The binder covered a broad surface of a gammaproteobacterial dihydroxyacetone kinase, comprising a strand at the start of the target chain, a second extended strand, and the neighbouring helices and loops. The starting design was a 92-residue minibinder built largely from strands. All structures and all changes in binding described here were computed, and none was measured.

Target sequence: MRWLCSPKSWPTPALKDNLAYLIGPAPLVSALDMKGFSLTLLKLNDLFEKALHEEVETLGWQKPVAFAPLRTQEHSAIHDRVEFTPSANPQVGEYVSVVTKTLIQLENRLNALDAKVGDGDTGSTFAQGAREIAQRLEENNLPLNDVSTLLLLVGERLATVMGGSSGVLMSIFFTAAGQKLHDGQSLADALLSGLAQMKQYGGADLGDRTLIDALQPALETLQKNDLQAAAQAAQQGAEATARMGKAGAGRSSYVNKENLDGVMDPGAVAVQRCLRPW

Starting binder sequence: LQHTFELEPGDVLLITITVIDDDDAAVLVIALLNGQIVDVVRLETGESVTFIFFQRPDEDETTEVDILIRNFNRDGRQPVRVRVDIRERRNN

The two are predicted to dock like this:
Amino acid sequence: MRWLCSPKSWPTPALKDNLAYLIGPAPLVSALDMKGFSLTLLKLNDLFEKALHEEVETLGWQKPVAFAPLRTQEHSAIHDRVEFTPSANPQVGEYVSVVTKTLIQLENRLNALDAKVGDGDTGSTFAQGAREIAQRLEENNLPLNDVSTLLLLVGERLATVMGGSSGVLMSIFFTAAGQKLHDGQSLADALLSGLAQMKQYGGADLGDRTLIDALQPALETLQKNDLQAAAQAAQQGAEATARMGKAGAGRSSYVNKENLDGVMDPGAVAVQRCLRPW
Amino acid sequence: LQHTFELEPGDVLLITITVIDDDDAAVLVIALLNGQIVDVVRLETGESVTFIFFQRPDEDETTEVDILIRNFNRDGRQPVRVRVDIRERRNN
Repeated sequence: MRWLCSPKSWPTPALKDNLAYLIGPAPLVSALDMKGFSLTLLKLNDLFEKALHEEVETLGWQKPVAFAPLRTQEHSAIHDRVEFTPSANPQVGEYVSVVTKTLIQLENRLNALDAKVGDGDTGSTFAQGAREIAQRLEENNLPLNDVSTLLLLVGERLATVMGGSSGVLMSIFFTAAGQKLHDGQSLADALLSGLAQMKQYGGADLGDRTLIDALQPALETLQKNDLQAAAQAAQQGAEATARMGKAGAGRSSYVNKENLDGVMDPGAVAVQRCLRPW
Repeated sequence: LQHTFELEPGDVLLITITVIDDDDAAVLVIALLNGQIVDVVRLETGESVTFIFFQRPDEDETTEVDILIRNFNRDGRQPVRVRVDIRERRNN
């Protein structure tokens, strides 16, 4: 079992500059099926420091170990922007318009679904991404005749405006799909390749109660060039998420099972609603 | 920008990322364990984040830790200066 700590609110210079010793990691405190760890900070004085170095035979005690010397590096972080030439395409423009308007209109409904099982901000996160793309569409500032570059651009913009894990995973999805389309794959196959990368980086799969539960069935069906069947597959996938909390509760770390029963995953609903008009 | 570490049983990695630009600047810091995203942190000018990674000594597997730092400015061509402070403890 591995632990990860990300104390964003800590005064970081005091932490990195003032650590003398580390004791552990060790299984000093445990509970069955616990994911996590305990971190204790001890302000040293001469008495405590002397006591820490004494030889003891106590169950589970580990000797203090000094950290290696601090290494400091400075870098410039650069993100190359996707270069494109704006172009018009009425059919592609209609697809983009419907998807973005749907997500913006769903903001409150998706937030309400998310509040039952999470942070209550999933709808707003998707709406932020949709507004960015919708504004560019209105300004005729999208490469609508170059779908591979369009997907790359969408991936860049979603990473920038959505933030969080969702923004990164959506960026991975669209960027990978755009590259595969540029390499000559069909759109359906390119989108499935993007999904495969998103699943790898997100560590999620079918049955994990995510947008994947709607998106994967839809894309697999789309390979058969049947958009209505893809929309139905997305709907069935989204509806199945309402039962997953009840059936899959043993897979989750901790979730209130009563809060999950009958509640569809907001990401899966978003996917289903974007495909429904077709 | 990427920093990669391998943690063996008992290893500890403490890593701090600080945005050291004077003006409106932002980065996205992405933490991965064995190629899977475990945390995403947005940092603005003067902010920092510290990650503590440790491998339990009673596990017999190695963990790959990747820290990706991406420019999050609206104009991504303008660089964002960051400082990365690394402290390690290798198990004996």

Each variant was made from the best design so far, termed the incumbent, and compared with it. Mutations always refer to the binder.

Swapping in Asp39Glu+Glu88Gly left predicted binding about level with that of the starting design. The first mutation lengthened an acidic side chain in the binder's fourth strand, and the second removed one from its seventh. Neither design could be placed reliably on the target, so no contacts could be assigned, and the starting design remained the incumbent.

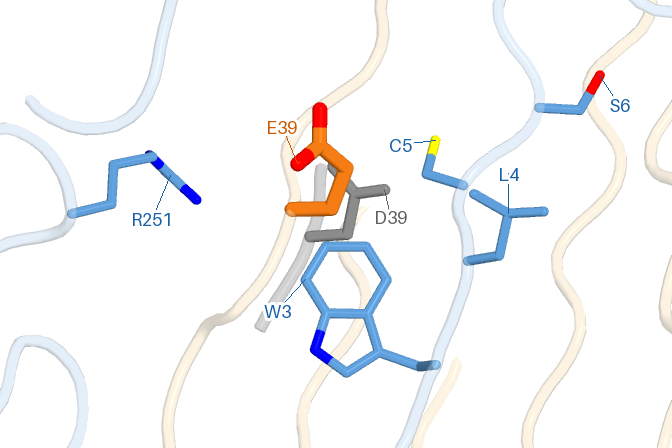
Asp39Glu near target Trp3, Leu4, Cys5 and Ser6, with the old side chain in gray, the new one in orange and target residues in blue, as in all close-ups. Each close-up shows one of several predicted models, with close polar atoms joined by dashes; the text counts only contacts that most of the models share.

With Ile20Pro included, the binder was predicted to track the incumbent closely. Proline restricts the backbone and removes its amide hydrogen, but in this loop it brought no evident benefit or cost. The placement stayed uncertain and the mutation was dropped.

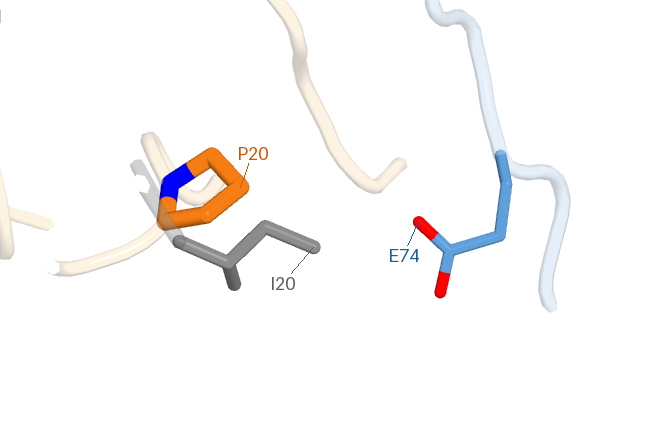
Ile20Pro beside target Glu74.

Carrying Phe54Arg+Val80Met, the binder was predicted to bind worse than the incumbent. An aromatic residue in the fifth strand became charged, and a β-branched residue in the seventh became longer and more flexible. With no dependable model of the complex, the loss could not be traced to any contact, and the pair was discarded.

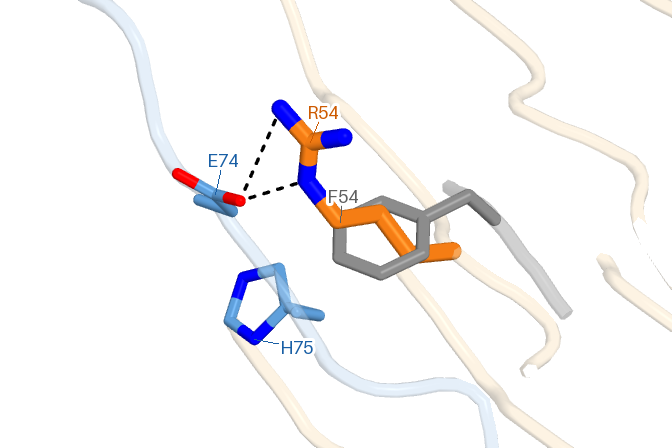
Phe54Arg with target Glu74 and His75, the old binder laid onto the new pose.

The affinity of the Glu59Asp variant was estimated to be close to that of the incumbent. This loop mutation preserved the negative charge and shortened the side chain by one carbon. The binding mode remained unresolved and the incumbent was kept.

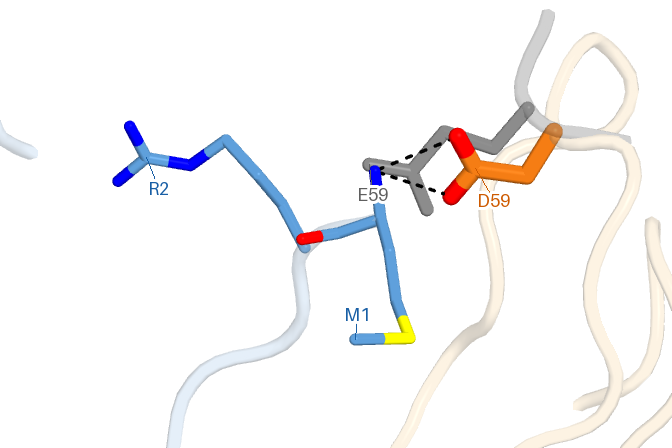
Glu59Asp near target Met1 and Arg2.

Phe54Arg on its own weakened predicted binding. It could therefore have accounted for the earlier loss without any contribution from Val80Met. Position 54 appeared to prefer a hydrophobic residue to arginine, although no reliable contacts were available to show why, and the variant was rejected.

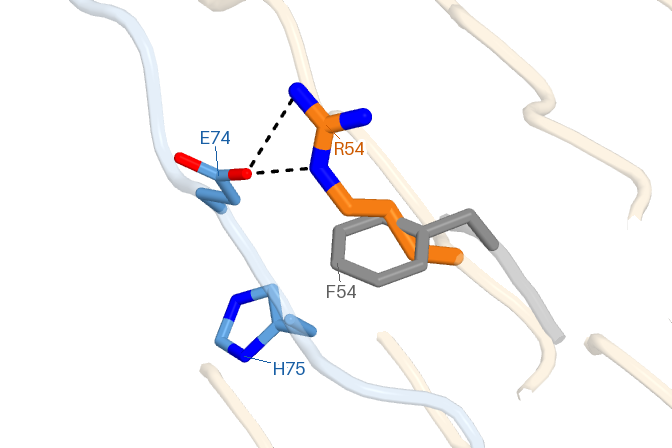
Phe54Arg as a single mutation, with target Glu74 and His75 and the old binder laid onto the new pose.

For Val40Ile+Asp85Gly, the predicted binding outlook was negative. The pair slightly enlarged a hydrophobic residue in the fourth strand and replaced an acid in the seventh with glycine, which generally destabilizes strands. The placement was still uncertain and the two effects could not be separated. Neither mutation was retained.

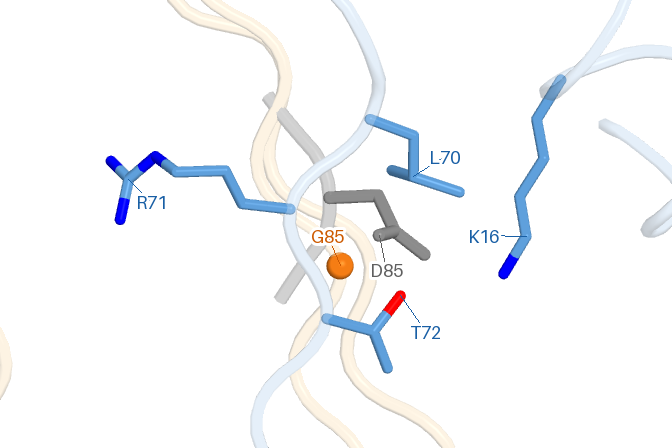
Asp85Gly with target Lys16, Leu70, Arg71 and Thr72.

Swapping in Gln36Tyr gave a binder predicted to be weaker than the incumbent. A bulky aromatic ring replaced a flexible polar side chain in the fourth strand. No trustworthy interface was available to explain the result, and Gln36 was kept.

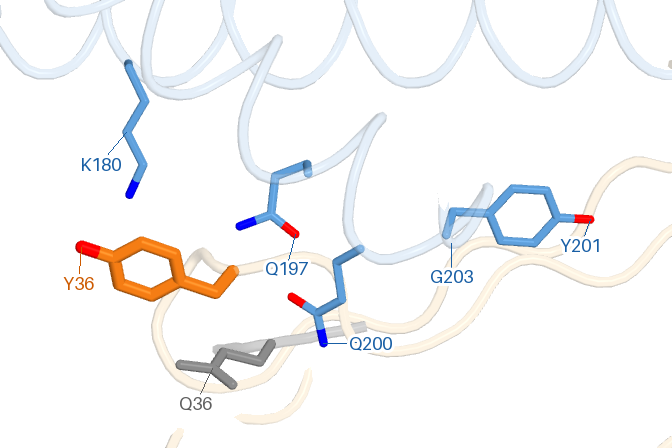
Gln36Tyr with target Lys180, Gln197, Gln200, Tyr201 and Gly203.

With Ile37Thr included, the binder was expected to underperform the incumbent. Threonine kept the branched shape suited to a strand but was smaller and more polar. Lost hydrophobic surface was a possible cause, though the complex was too uncertain to confirm it. The starting design remained in place.

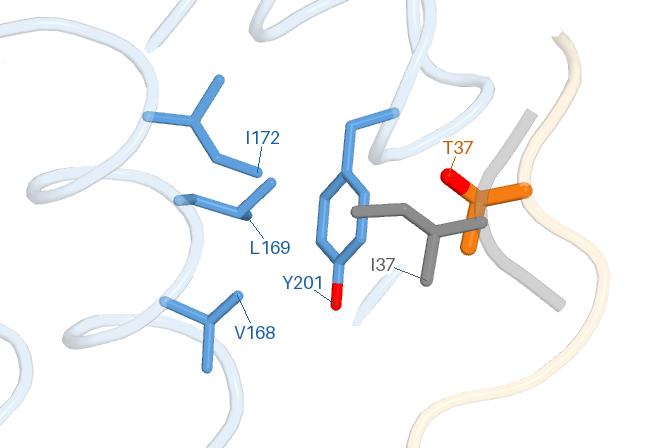
Ile37Thr with target Val168, Leu169, Ile172 and Tyr201.

Carrying Val82His, the binder was predicted to bind far better than the incumbent, and it adopted a well-defined position on the target. His82, in the binder's seventh strand, formed a backbone-to-backbone hydrogen bond with target His75 and lay against target His75, Ser76 and Ala77. Valine could in principle have made the same backbone bond, so the advantage presumably came from the flat, polar imidazole fitting this fairly polar stretch and helping to fix the register of the paired strands. This variant became the incumbent.

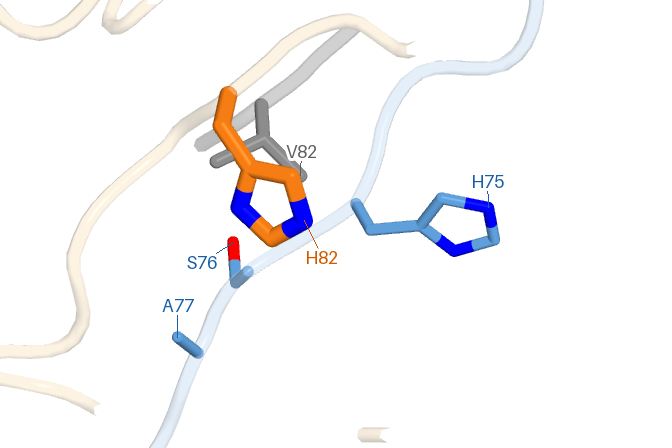
Val82His with target His75, Ser76 and Ala77.

The affinity of the His3Gln+Gln55Asn variant was estimated to be higher than that of the incumbent. In the binder's first strand, His3 had rested against target His75, whereas Gln3 hydrogen-bonded to target Gln73. In the fifth strand, Gln55 had touched target Met1, but the shorter Asn55 made no consistent contact. Binder Leu14, Ser48 and Arg74 also lost their respective contacts with target Phe67, Thr12 and Arg157. The new bond between glutamine amides was a plausible source of the gain, but neither mutation was tested alone. Both were carried forward.

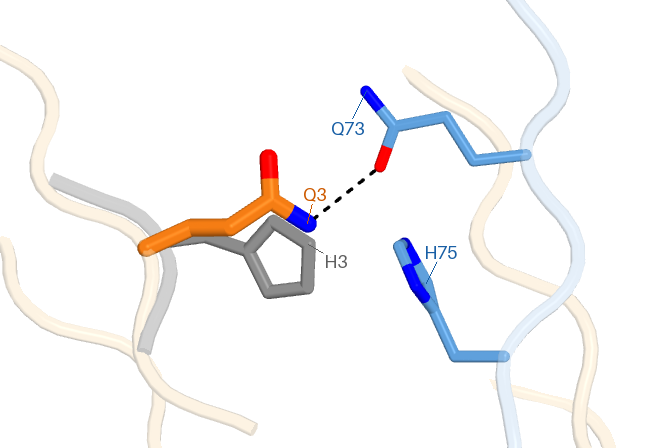
His3Gln with target Gln73 and His75.

Arg87Trp had little effect on predicted binding. Arg87, in the seventh strand, had hydrogen-bonded to the backbone of target Lys16, Leu19 and Ala68 while lying against Lys16, Phe67 and Leu70. Tryptophan gave up those bonds for nonpolar contact with target Leu15, Leu19, Phe67 and Leu70. Binder Asp85 lost its salt bridge to target Lys16, and the like-charge approach of binder Arg83 to that lysine gave way to one between binder Arg56 and target Arg2. The added hydrophobic contact apparently just offset the polar losses, and Arg87 was kept.

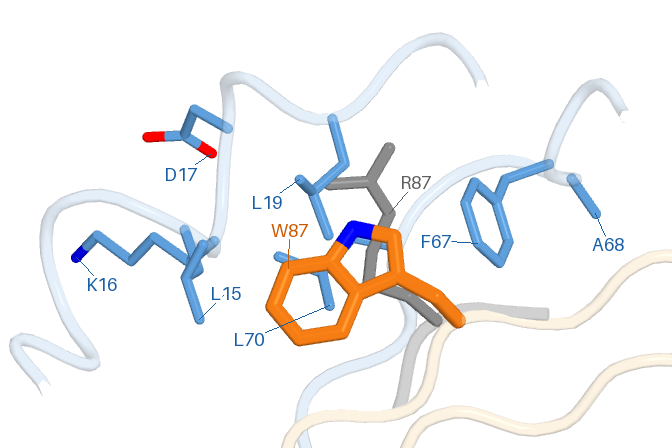
Arg87Trp with target Leu15, Lys16, Leu19, Phe67, Ala68 and Leu70.

For Phe72Asn, the predicted binding outlook was positive. Phe72, in a binder loop, had lain across target Ala159, Thr160, Val161 and Met162. Asn72 replaced that contact with a hydrogen bond to the backbone of Ala159. Nearby, binder Asn73 gained a hydrogen bond through its backbone to target Arg81, and binder Arg77 formed a salt bridge with target Glu83, while binder Ile37 lost contact with target Leu169. Helix ends expose backbone groups, so a small amide may have suited this site better than a ring and allowed the loop to settle. The variant became the incumbent.

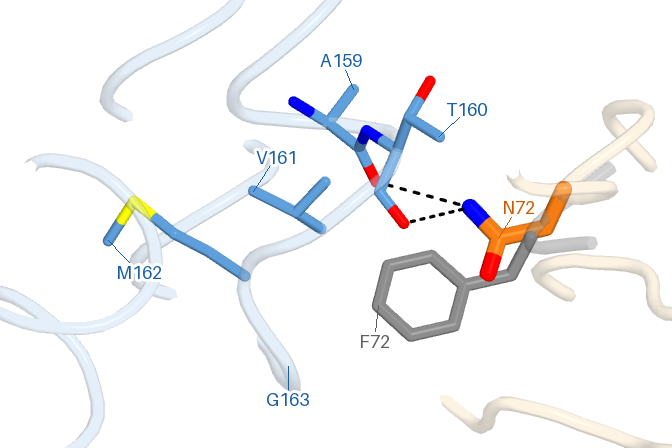
Phe72Asn with target Ala159, Thr160, Val161, Met162 and Gly163.

Swapping Phe54Arg into this incumbent gave a binder predicted to be far weaker. Phe54 had sat against target Pro25, and with arginine in its place the binder no longer had a reliable position. A charged group would be a poor partner for the nonpolar proline ring, and repulsion from target Arg2 may have added to the cost. The result agreed with both earlier variants containing this mutation, and it was again rejected.

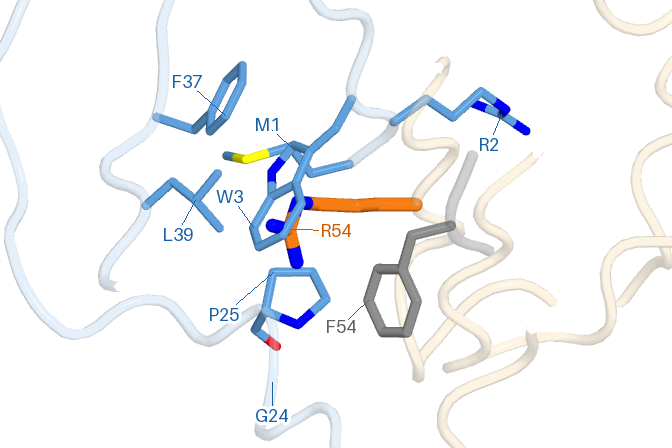
Phe54Arg with target Arg2, Trp3, Gly24, Pro25, Phe37 and Leu39, the variant laid onto the earlier design's pose.

With Ile52Leu+His82Ile included, the binder was expected to fall far short of the incumbent, and its defined placement was lost. Ile52, in the fifth strand, had only grazed target Trp3 and Leu4. His82 had lain along target His75, Ser76 and Ala77, bonding to the backbone of His75 through both its main chain and its side chain. Isoleucine, like the original valine, could not supply that side-chain bond. His82Ile was thus the likelier cause, although a contribution from Ile52Leu was not excluded. Both were discarded.

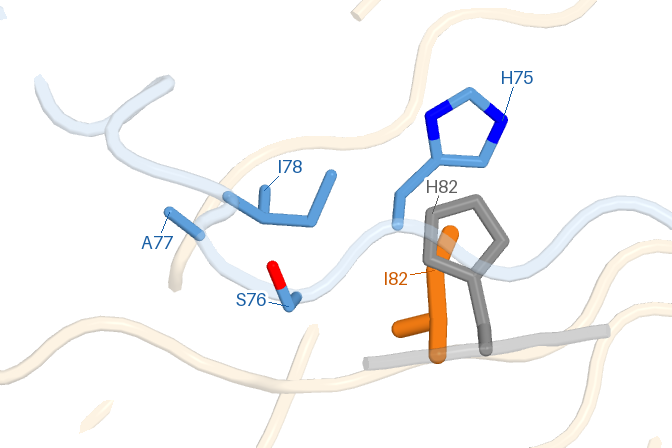
His82Ile with target His75, Ser76, Ala77 and Ile78.

Carrying Arg56Glu, the binder was predicted to bind much like the incumbent. Arg56, in a loop, had no persistent target contact, whereas Glu56 formed a salt bridge with target Arg2, and binder Asn55 came to touch target Met1. The added contacts brought no clear gain, perhaps because an ion pair at a flexible chain end barely repays the cost of shedding water. The mutation was not adopted.

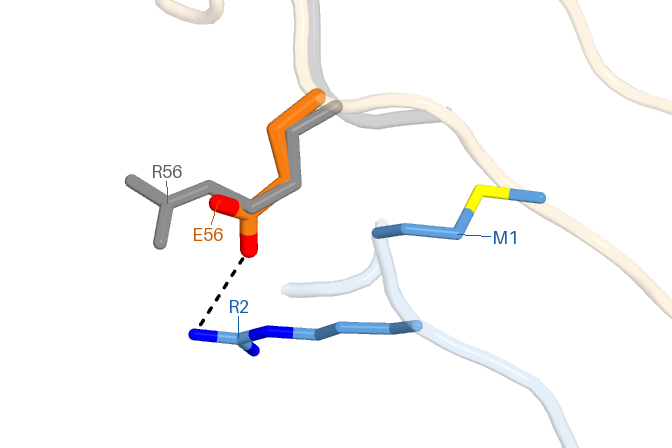
Arg56Glu with target Met1 and Arg2.

The affinity of the Gly35Arg+Asn71Gln variant was estimated to be lower than that of the incumbent. Gly35, in a loop, had been in marginal contact with target Gln200 and Tyr201, whereas Arg35 hydrogen-bonded to target Gln179. Asn71, in the sixth strand, had bonded to the backbone of target Ala77 and contacted Ala77, Ile78 and His79. The longer Gln71 kept Ile78 but otherwise moved to target Thr160, hydrogen-bonding through its own backbone.

Elsewhere, binder Ile20, Ile30 and Leu32 lost contact with target Glu74, Val168 and Tyr201, respectively, while binder Gln2, Val27 and Leu28 met target Arg81, Ile78 and Val168. These scattered changes suggested that the binder had shifted into a poorer fit. Neither mutation could be singled out, and both were dropped.

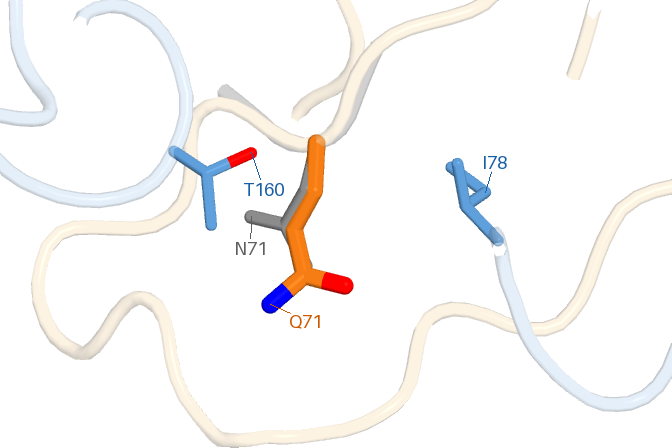
Asn71Gln with target Ile78 and Thr160, the old binder laid onto the new pose.

Gln36Arg+Phe54Leu improved predicted binding. Arg36 lay against target Gly203, as glutamine had. Leu54 preserved the contact with target Pro25 and added a backbone-to-backbone hydrogen bond with target Arg2, possibly because the smaller hydrophobic side chain let the strands approach more closely. Binder Asn55 gained contact with target Met1, and binder Arg70 met target His79 and bonded to the backbone of Glu156. Binder Asn71 lost its bond to target Ala77, which was evidently dispensable. The two mutations were not tested separately, and both were carried forward.

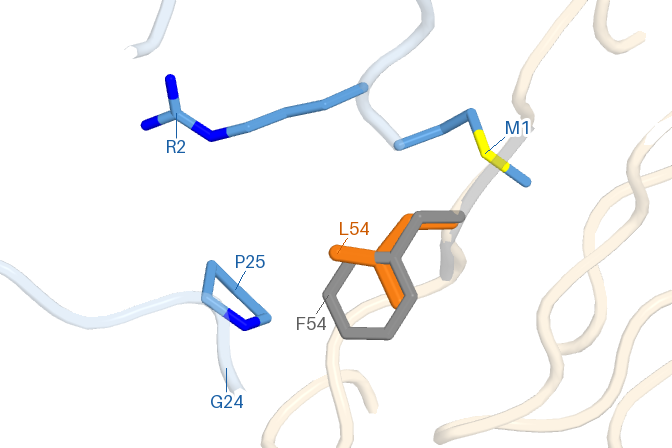
Phe54Leu with target Met1, Arg2, Gly24 and Pro25.

This last variant was the best design overall. It differed from the start by His3Gln+Gln36Arg+Phe54Leu+Gln55Asn+Phe72Asn+Val82His, was predicted to bind far better, and had a confidently modelled interface.

Final binder sequence: LQQTFELEPGDVLLITITVIDDDDAAVLVIALLNGRIVDVVRLETGESVTFIFLNRPDEDETTEVDILIRNNNRDGRQPVRHRVDIRERRNN

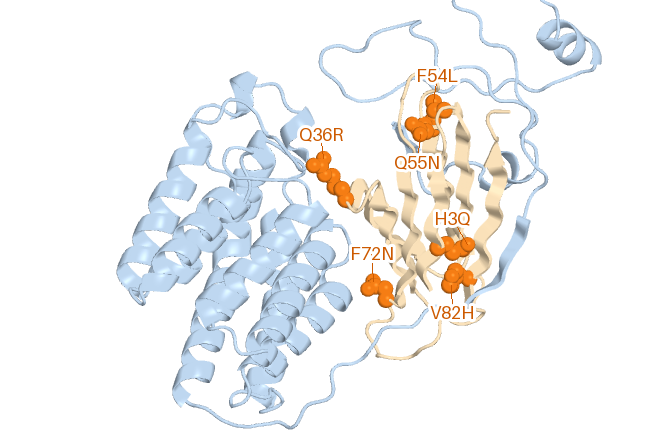
The final complex, with the target in pale blue, the binder in pale orange and side chains that differ from the start as orange spheres.

Taken together, the predictions favored a binder that paired its backbone with both exposed strands of the target. Binder Thr50, Ile52 and Leu54 paired with target Ser6, Leu4 and Arg2, while binder Val80, His82, Val84 and Ile86 paired with target Ala77, His75, Gln73 and Arg71. The clearest side-chain preferences were for histidine at binder position 82, able to hydrogen-bond to the target backbone, and for a hydrophobic residue at 54, against target Pro25. A small polar residue was preferred to phenylalanine at 72, although its bond to target Ala159 did not persist in the final model. Glutamine at 3, facing target Gln73, was supported only as part of a pair. Binder Ile30, Leu32, Ile37 and Val40 provided nonpolar cover for target Val168 and Tyr201, and binder Asp85 complemented target Lys16.

The predictions disfavored arginine at 54, branched aliphatic residues at 82, tyrosine at 36 and threonine at 37, the last two judged only before the binder had a defined position. Gly35Arg+Asn71Gln and Val40Ile+Asp85Gly were disfavored as pairs. Neither a large aromatic at 87 nor an added salt bridge at 56 offered a predicted advantage, so the results favored strand pairing and well-fitted side chains over simply adding contacts.